Researcher: The target is Antigen B from Listeria, or possibly one domain of it. The site spans helices, strands and loops, with exposed hydrophobic side chains among charged ones.

Target sequence: MKSLSFMRVLEAVRTMLQEKGGLDISIVMRDQVEMPTTMIEMIDQEEEESQTAWKEKYRFAIHHYTNETDLAGVEKIDTLIQTGFTLPEGYKLIAVRHYGKQNLVKENTLIHAKTSFEVSICRELKVKI

The starting minibinder, 93 residues long: SKFKKSKNEKLLDEAYELLAGGDKSPDKEKMKAYKKFANKKRKFIASVQKFLAKVEKSGKKDDKEVDKAEEKAEEAYEEYIDSIQEAVEVSNQ

Modelled complex:
């Protein structure tokens, strides 16, 4: 039984943000900042095996950069990731969980908002007896 | 699992700080590791962008070119993650 690749989960999240939010999502490079911009970063993947199911956790950070104190863009992103997204047949979205938020003031009054979230996906395994 | 949740995110943050000039006076070995990380990051990002572009053009179903781009992006991801661990380990020497 094959785990859903991190690339497919990334594609599903990016597609949801683009279609539902109208966001132009780039892949994070972190060494260059343009404003306003929204980027997605792939953090890690963790696999858990249980007696009845395989669980995969996929962790991402959404980075939003702005010169303005209005963080409406951050709140929009937070709302959208809670709505979930479409996965390929045979995979189920179990949960989307925020596990961290940071707001940093960078040089020249640049605001960098980072929202970390975790997606839990499973494909049901046959019961082992 | 290669990474624990909070430890892995910390490693990523540390590695990106190193690329942003967080190590002011790196020796030759550190410079080589940082350059390798930067190169693997660039390759990884490009491979993900290529995969996403092929998905958009193909309509997402049963496309061998998409599957090939996916495999290449997964390989680049593993190399990128390995380079993060190396850069952080070398930085602590």
């Amino acid at each position: 039984m094959k785990s859903l690749s991190f690339m497919r989960v990334l594609e599903a999240v990016r597609t949801m943000l683009q279609e539902k939010g109208g966001l132009d999502i780039s892949i994070v490079m972190r060494d260059q900042v343009e404003m306003p911009t929204t980027m997605i970063e792939m953090i890690d993947q963790e696999e858990e095996e249980s007696q009845t199911a395989w669980k995969e956790k996929y962790r991402f950070a959404i980075h939003h950069y702005t010169n303005e104190t209005d963080l409406a863009g951050v709140e929009k992103i937070d709302t959208l990731i809670q709505t979930g997204f479409t996965l390929p047949e045979g995979y189920k979205l179990i949960a989307v969980r925020h596990y961290g938020k940071q707001n940093l003031v960078k040089e020249n009054t640049l605001i960098h908002a980072k929202t970390s979230f975790e997606v839990s996906i499973c494909r049901e395994l046959k019961v082992k007896i | 699992s290669k990474f624990k949740k909070s430890k892995n995110e910390k490693l990523l943050d540390e590695a990106y700080e190193l690329l942003a000039g967080g190590d002011k006076s790196p020796d030759k070995e550190k410079m080589k590791a940082y350059k390798k990380f930067a190169n693997k990051k660039r390759k990884f990002i490009a491979s993900v962008q290529k995969f996403l572009a092929k998905v958009e053009k193909s309509g997402k179903k049963d496309d061998k070119e998409v599957d090939k781009a996916e495999e290449k992006a997964e390989e680049a991801y593993e190399e990128y993650i390995d380079s993060i661990q190396e850069a952080v380990e070398v930085s602590n020497q």

Modeller: The structures and all effects on binding are computed predictions, with no laboratory measurement behind them. Each design is built on, and compared with, the best so far: the working design.

Researcher: Binder Leu52, in helix 2, rests against target Glu11, Arg14 and Ile27. What does Leu52 to Phe do?

Modeller: It is predicted to be neutral, so Leu52 stays. The ring keeps those partners and adds target Leu10, suggesting room for bulk but little reward.

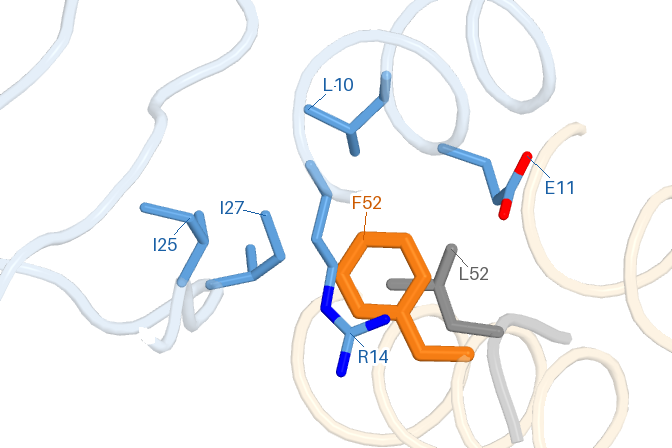
Leu52 to Phe, with the old side chain gray, the new one orange, and target Leu10, Glu11, Arg14 and Ile27 blue. Here and below, any dashes link polar atoms that lie close in one sampled model; some don't hold up in repeat predictions, and the text doesn't count them.

Researcher: What about Leu52 to Ala with Glu74 to Lys? Glu74, in helix 3, hydrogen-bonds to target Ser5.

Modeller: That design ranks far lower and is dropped. It has no reliable placement on the target. Lost hydrophobic bulk or the charge reversal could be responsible.

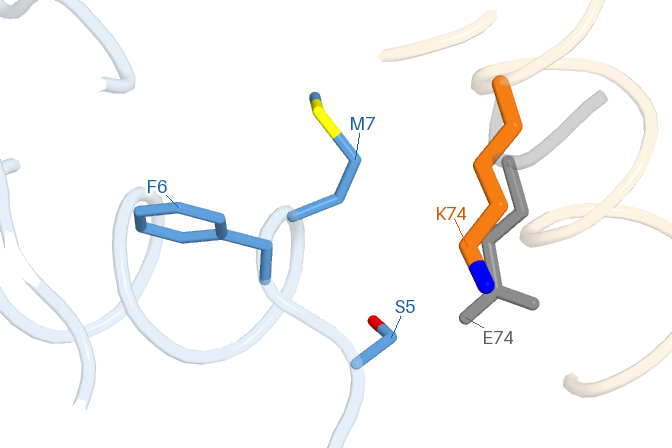
Glu74 to Lys beside target Ser5, Phe6 and Met7.

Researcher: Binder Glu70, in helix 3, hydrogen-bonds to target Ser5, touches Met7 and forms a salt bridge with Arg8. How does Glu70 to Trp fare?

Modeller: The predicted effect is negative, so Glu70 stays. The pose becomes uncertain, plausibly because a bulky neutral ring cannot replace the carboxylate's polar interactions.

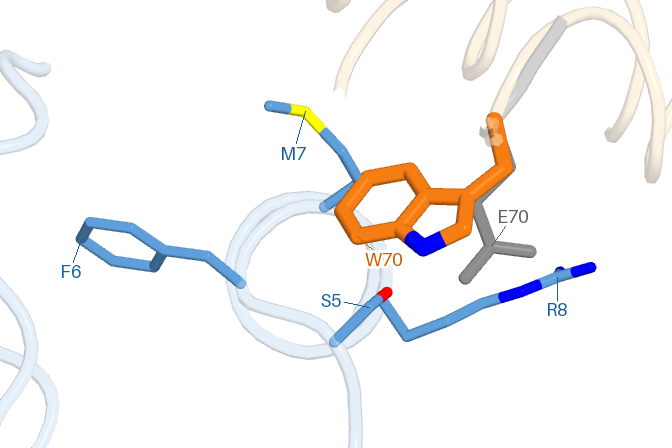
Glu70 to Trp, overlaid on the earlier pose, near target Ser5, Met7 and Arg8.

Researcher: And Leu12 to Ile with Ala73 to Leu? Leu12, in helix 1, meets target Ile43; Ala73, in helix 3, meets target Met7.

Modeller: The pair ranks lower and is set aside. No dependable pose emerges. Leucine may crowd target Met7, or isoleucine's branching may fit poorly against target Ile43.

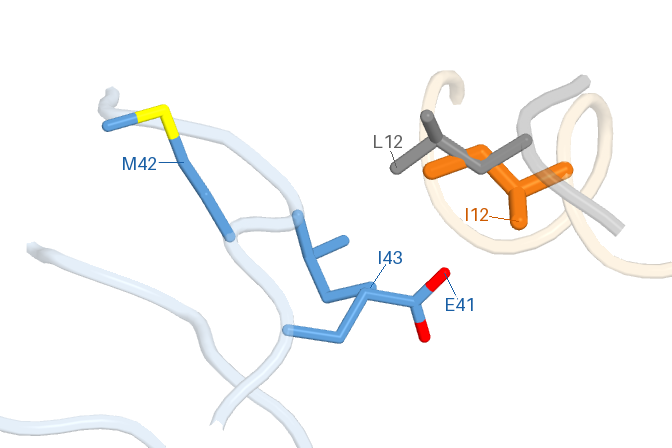
Leu12 to Ile near target Glu41, Met42 and Ile43.

Researcher: In helix 2, binder Met31 has no steady partner and Ile45 touches target Met29. What of Met31 to Lys with Ile45 to Lys?

Modeller: This ranks higher and becomes the working design. Lys45 still touches target Met29, Lys31 makes no lasting contact, and binder Asn8 gains a hydrogen bond to the backbone of target Ile43. Lysine's long stem may preserve packing while its tip faces water, but neither edit can be credited alone.

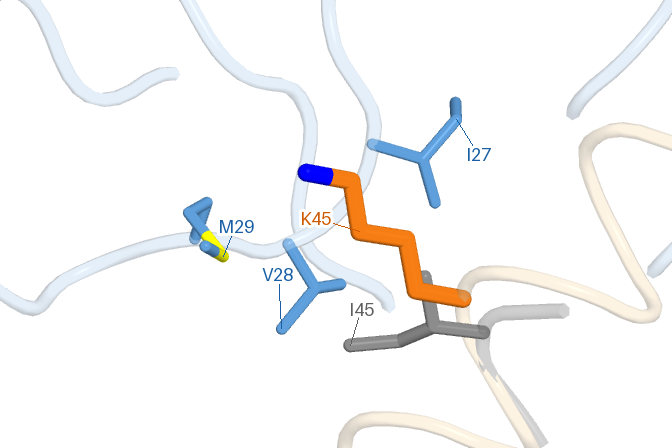
Ile45 to Lys beside target Ile27, Val28 and Met29.

Researcher: Besides that bond, binder Asn8 in helix 1 contacts target Asp44, while binder Phe44 in helix 2 lies against target Met7 and Met42. What follows Asn8 to Trp with Phe44 to Ile?

Modeller: The pair is predicted to be strongly deleterious and is discarded. Its placement is unresolved. Losing either the small polar amide or the broad aromatic surface could explain that.

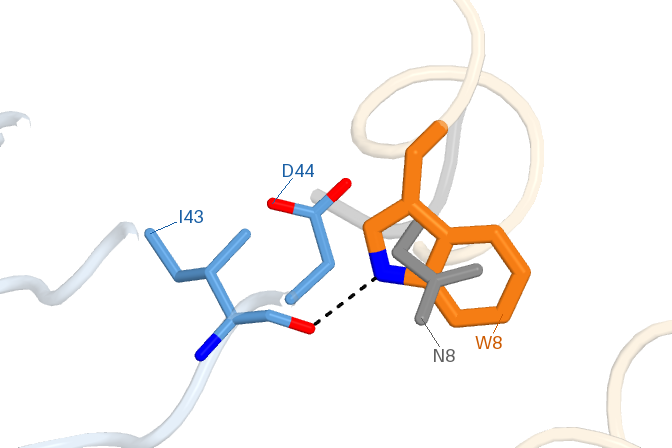
Asn8 to Trp near target Ile43 and Asp44.

Researcher: Binder Val48, in helix 2, sits against target Met7 and Ile27. How about Val48 to Gln?

Modeller: It ranks lower, so Val48 remains. Glutamine keeps both neighbours, but the binder shifts and its Ser6 and Asn8 lose hydrogen bonds. A polar amide probably suits this hydrophobic patch poorly.

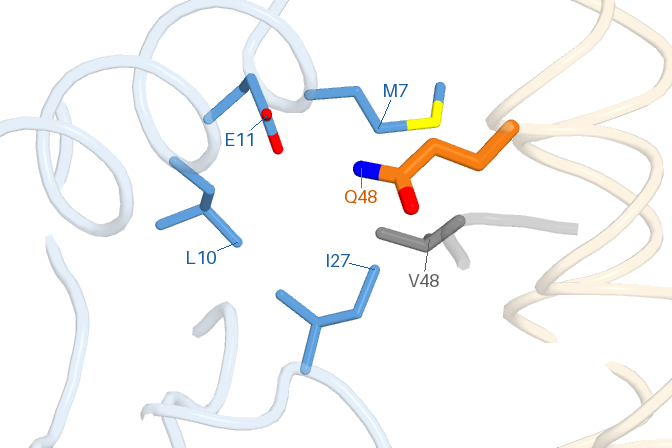
Val48 to Gln among target Met7, Leu10, Glu11 and Ile27.

Researcher: In helix 3, what about Val66 to Ala with Tyr77 to Phe? Val66 grazes target Arg8. Tyr77 contacts target Phe6, Met7 and Met42 and hydrogen-bonds to the Ile43 backbone.

Modeller: The predicted effect is positive, and both edits carry forward. Ala66 still grazes target Arg8, and Phe77 keeps target Phe6 and Met42. The hydroxyl appears dispensable beside these nonpolar residues, though either edit could supply the gain.

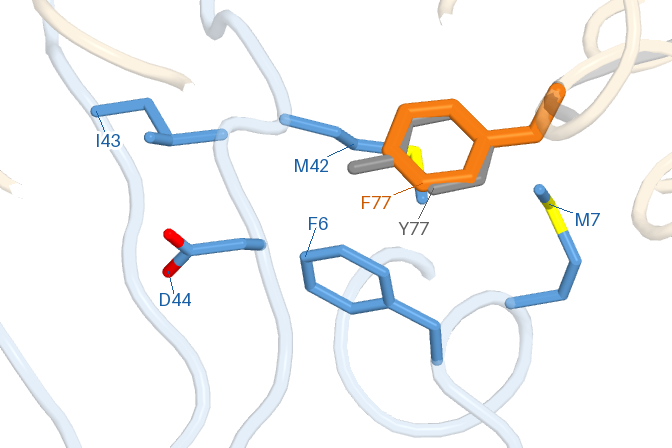
Tyr77 to Phe beside target Phe6, Met7, Met42 and Ile43.

Researcher: In helix 1, binder Glu9 and Asp13 form salt bridges with target Lys114. Glu9 also touches target Ile43 and hydrogen-bonds to Tyr99 and Ser116. What do Glu9 to Arg and Asp13 to Gly do together?

Modeller: The design ranks far lower and is not kept. The binder shifts, with Arg9 only brushing target Ile43 and Gly13 skimming target His63, Tyr65 and His112. Losing the acidic network is the likely cause, and glycine may also loosen the helix.

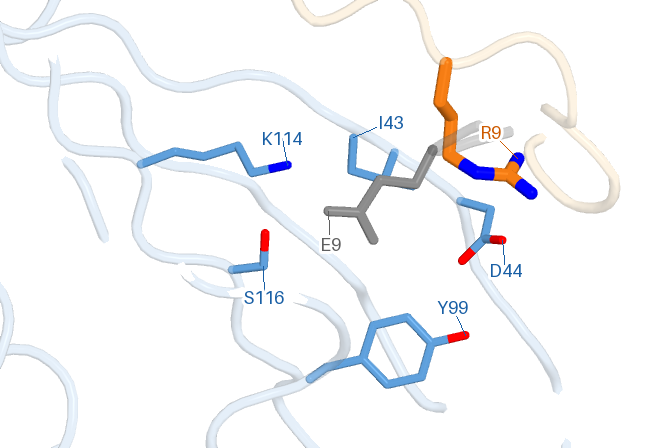
Glu9 to Arg near target Ile43, Tyr99, Lys114 and Ser116.

Researcher: And Tyr80 to Phe with Ile81 to Phe, in helix 3? Tyr80 lightly touches target Val28 and Glu41, and Ile81 just reaches target Ile43.

Modeller: The predicted effect is strongly negative, so neither is adopted. No trustworthy pose remains, and such slight original contacts do not explain the drop.

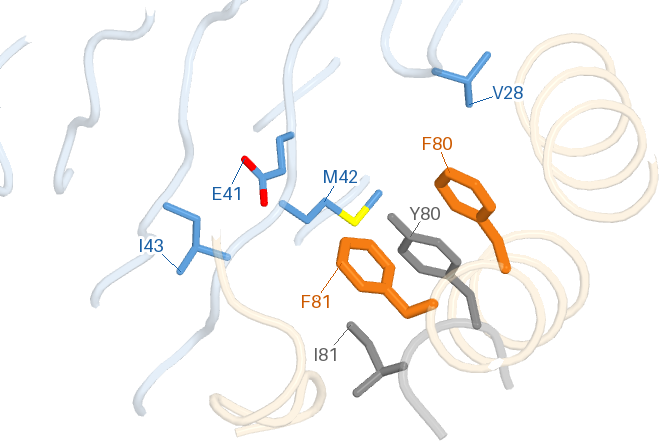
Tyr80 to Phe and Ile81 to Phe near target Val28, Glu41 and Ile43.

Researcher: Binder Ser1, in the opening loop, brushes target His98. What does Ser1 to Asn change?

Modeller: It ranks about the same, and Ser1 stays. Asn1 finds no steady partner, so this tip probably contributes little.

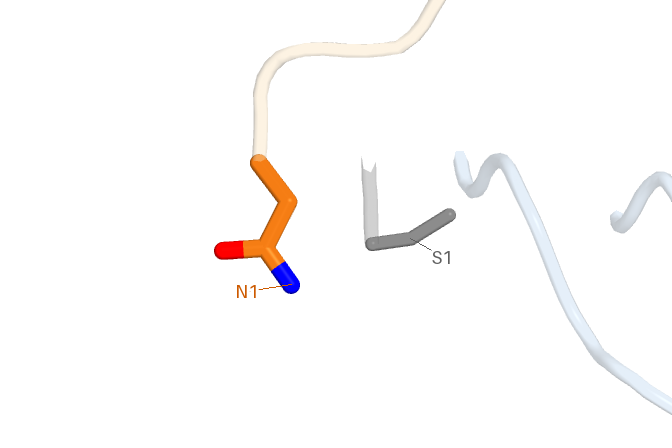
Ser1 to Asn, with the old binder overlaid on the new pose and no target residue close enough to draw.

Researcher: What about Glu70 to Pro with Ala73 to Asn? Both old residues touch target Met7, and Glu70 also engages target Ser5 and Arg8.

Modeller: That ranks far lower and is dropped. The docking is uncertain. Proline removes the acid and may distort helix 3, while asparagine would put a polar group beside methionine.

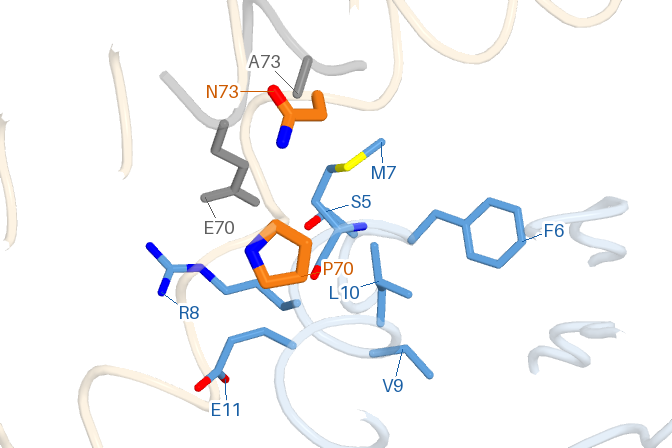
Glu70 to Pro and Ala73 to Asn, overlaid on the earlier pose, near target Ser5, Met7 and Arg8.

Researcher: And Ala73 to Leu with Glu74 to Met, where alanine meets target Met7 and glutamate hydrogen-bonds to target Ser5?

Modeller: They are predicted to be strongly deleterious, leaving the working design unchanged. There is no reliable pose. Every design enlarging binder Ala73 ranks lower, suggesting tight space, although each includes another edit.

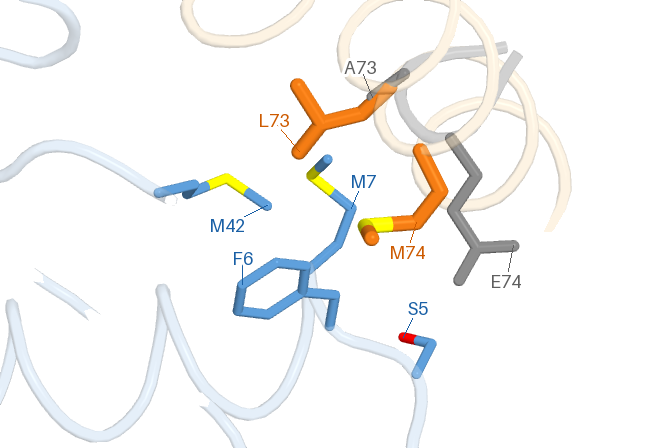
Ala73 to Leu and Glu74 to Met, overlaid on the earlier pose, near target Ser5, Phe6, Met7 and Met42.

Researcher: Binder Ser6, in the opening loop, hydrogen-bonds to target Asp44; binder Ile84, in helix 3, has no regular contact. How do Ser6 to Thr and Ile84 to Val fare?

Modeller: They are predicted to be beneficial and join the working design. Thr6 keeps the bond and adds packing against target Asp44 and Arg59, while Val84 remains without a partner. Threonine's extra methyl may improve the fit, but its effect is not isolated.

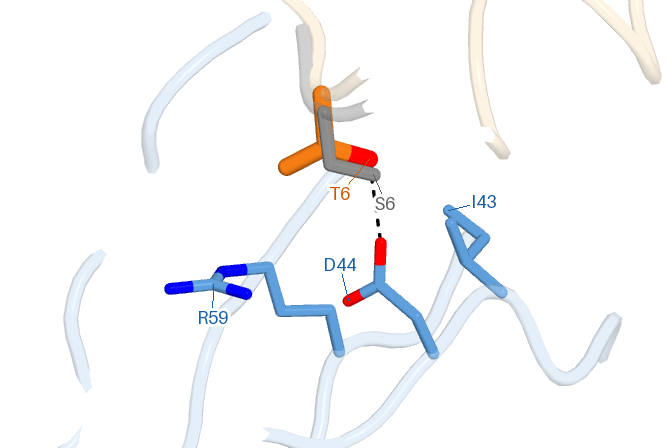
Ser6 to Thr beside target Ile43, Asp44 and Arg59.

Researcher: In helix 2, what of Phe51 to Ala with Leu52 to Lys? Phe51 covers target Met7 and Arg8, and Leu52 meets target Glu11, Arg14 and Ile27.

Modeller: The design ranks far lower and is discarded. Its position on the target is unclear. The pair probably strips away hydrophobic packing, and lysine may be repelled by target Arg14.

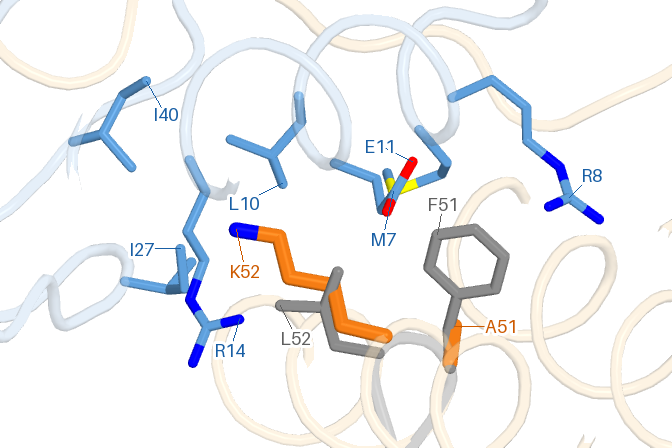
Phe51 to Ala and Leu52 to Lys, overlaid on the earlier pose, near target Met7, Arg8, Glu11, Arg14 and Ile27.

Researcher: Binder Lys41, in helix 2, forms a salt bridge with target Asp31. What does Lys41 to Ala do?

Modeller: It ranks higher and is kept. Binder Ala41 and Arg42 settle against target Met29, and binder Lys45 takes over the bridge to target Asp31. Binder Val48 trades target Met7 for Val28. The smaller side chain may let the helix sit better along this target loop.

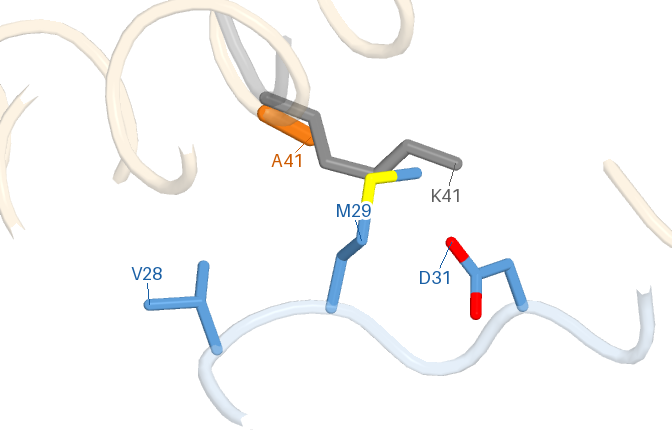
Lys41 to Ala beside target Val28, Met29 and Asp31.

Researcher: Binder Lys57, also in helix 2, has no steady target contact. How about Lys57 to Ala?

Modeller: It is predicted to be neutral, so Lys57 stays. Alanine finds no partner either, consistent with a position outside the interface.

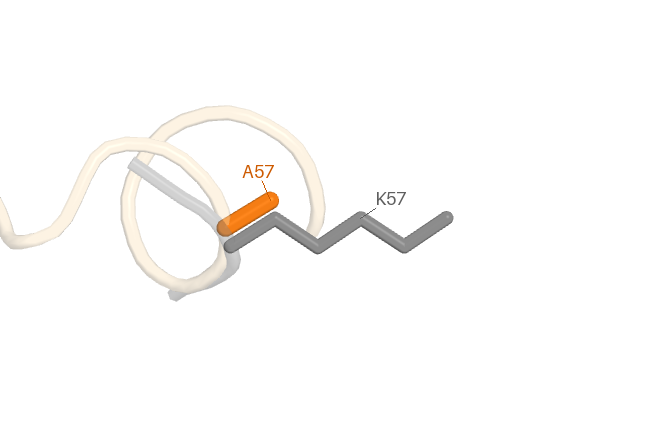
Lys57 to Ala, with no target residue close enough to draw.

Researcher: Which design is best overall?

Modeller: The one combining Ser6 to Thr, Met31 to Lys, Lys41 to Ala, Ile45 to Lys, Val66 to Ala, Tyr77 to Phe and Ile84 to Val. It ranks far higher than the start, with a confidently predicted interface.

Its sequence: SKFKKTKNEKLLDEAYELLAGGDKSPDKEKKKAYKKFANKARKFKASVQKFLAKVEKSGKKDDKEADKAEEKAEEAFEEYIDSVQEAVEVSNQ

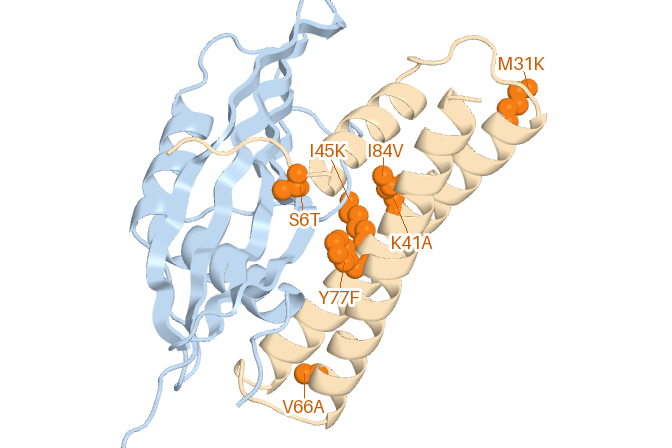
The whole final complex, with the target pale blue, the binder pale orange and side chains that differ from the start as orange spheres.

Researcher: What does this target want from a binder?

Modeller: The predictions favor hydrophobic cover for target Phe6, Met7, Ile27, Val28, Met42 and Ile43. On the binder, that means aromatics at 44, 51 and 77, leucine at 12, valine at 48, leucine or phenylalanine at 52, and probably a small residue at 73.

Around that patch, they favor binder acids at 9 and 13 facing target Lys114 and at 70 facing target Arg8, with binder Thr6 and Asn8 hydrogen-bonding to the target strand at Asp44 and Ile43. Binder Ala41 with Lys45 suits the target loop around Met29 and Asp31.

They disfavor glutamine at 48 and tryptophan at 70. With less certainty, since the edits come in pairs, they also argue against removing the helix 1 acids or Glu74, shrinking the central hydrophobic side chains, putting glycine or proline in the interface helices, and placing phenylalanine at both 80 and 81.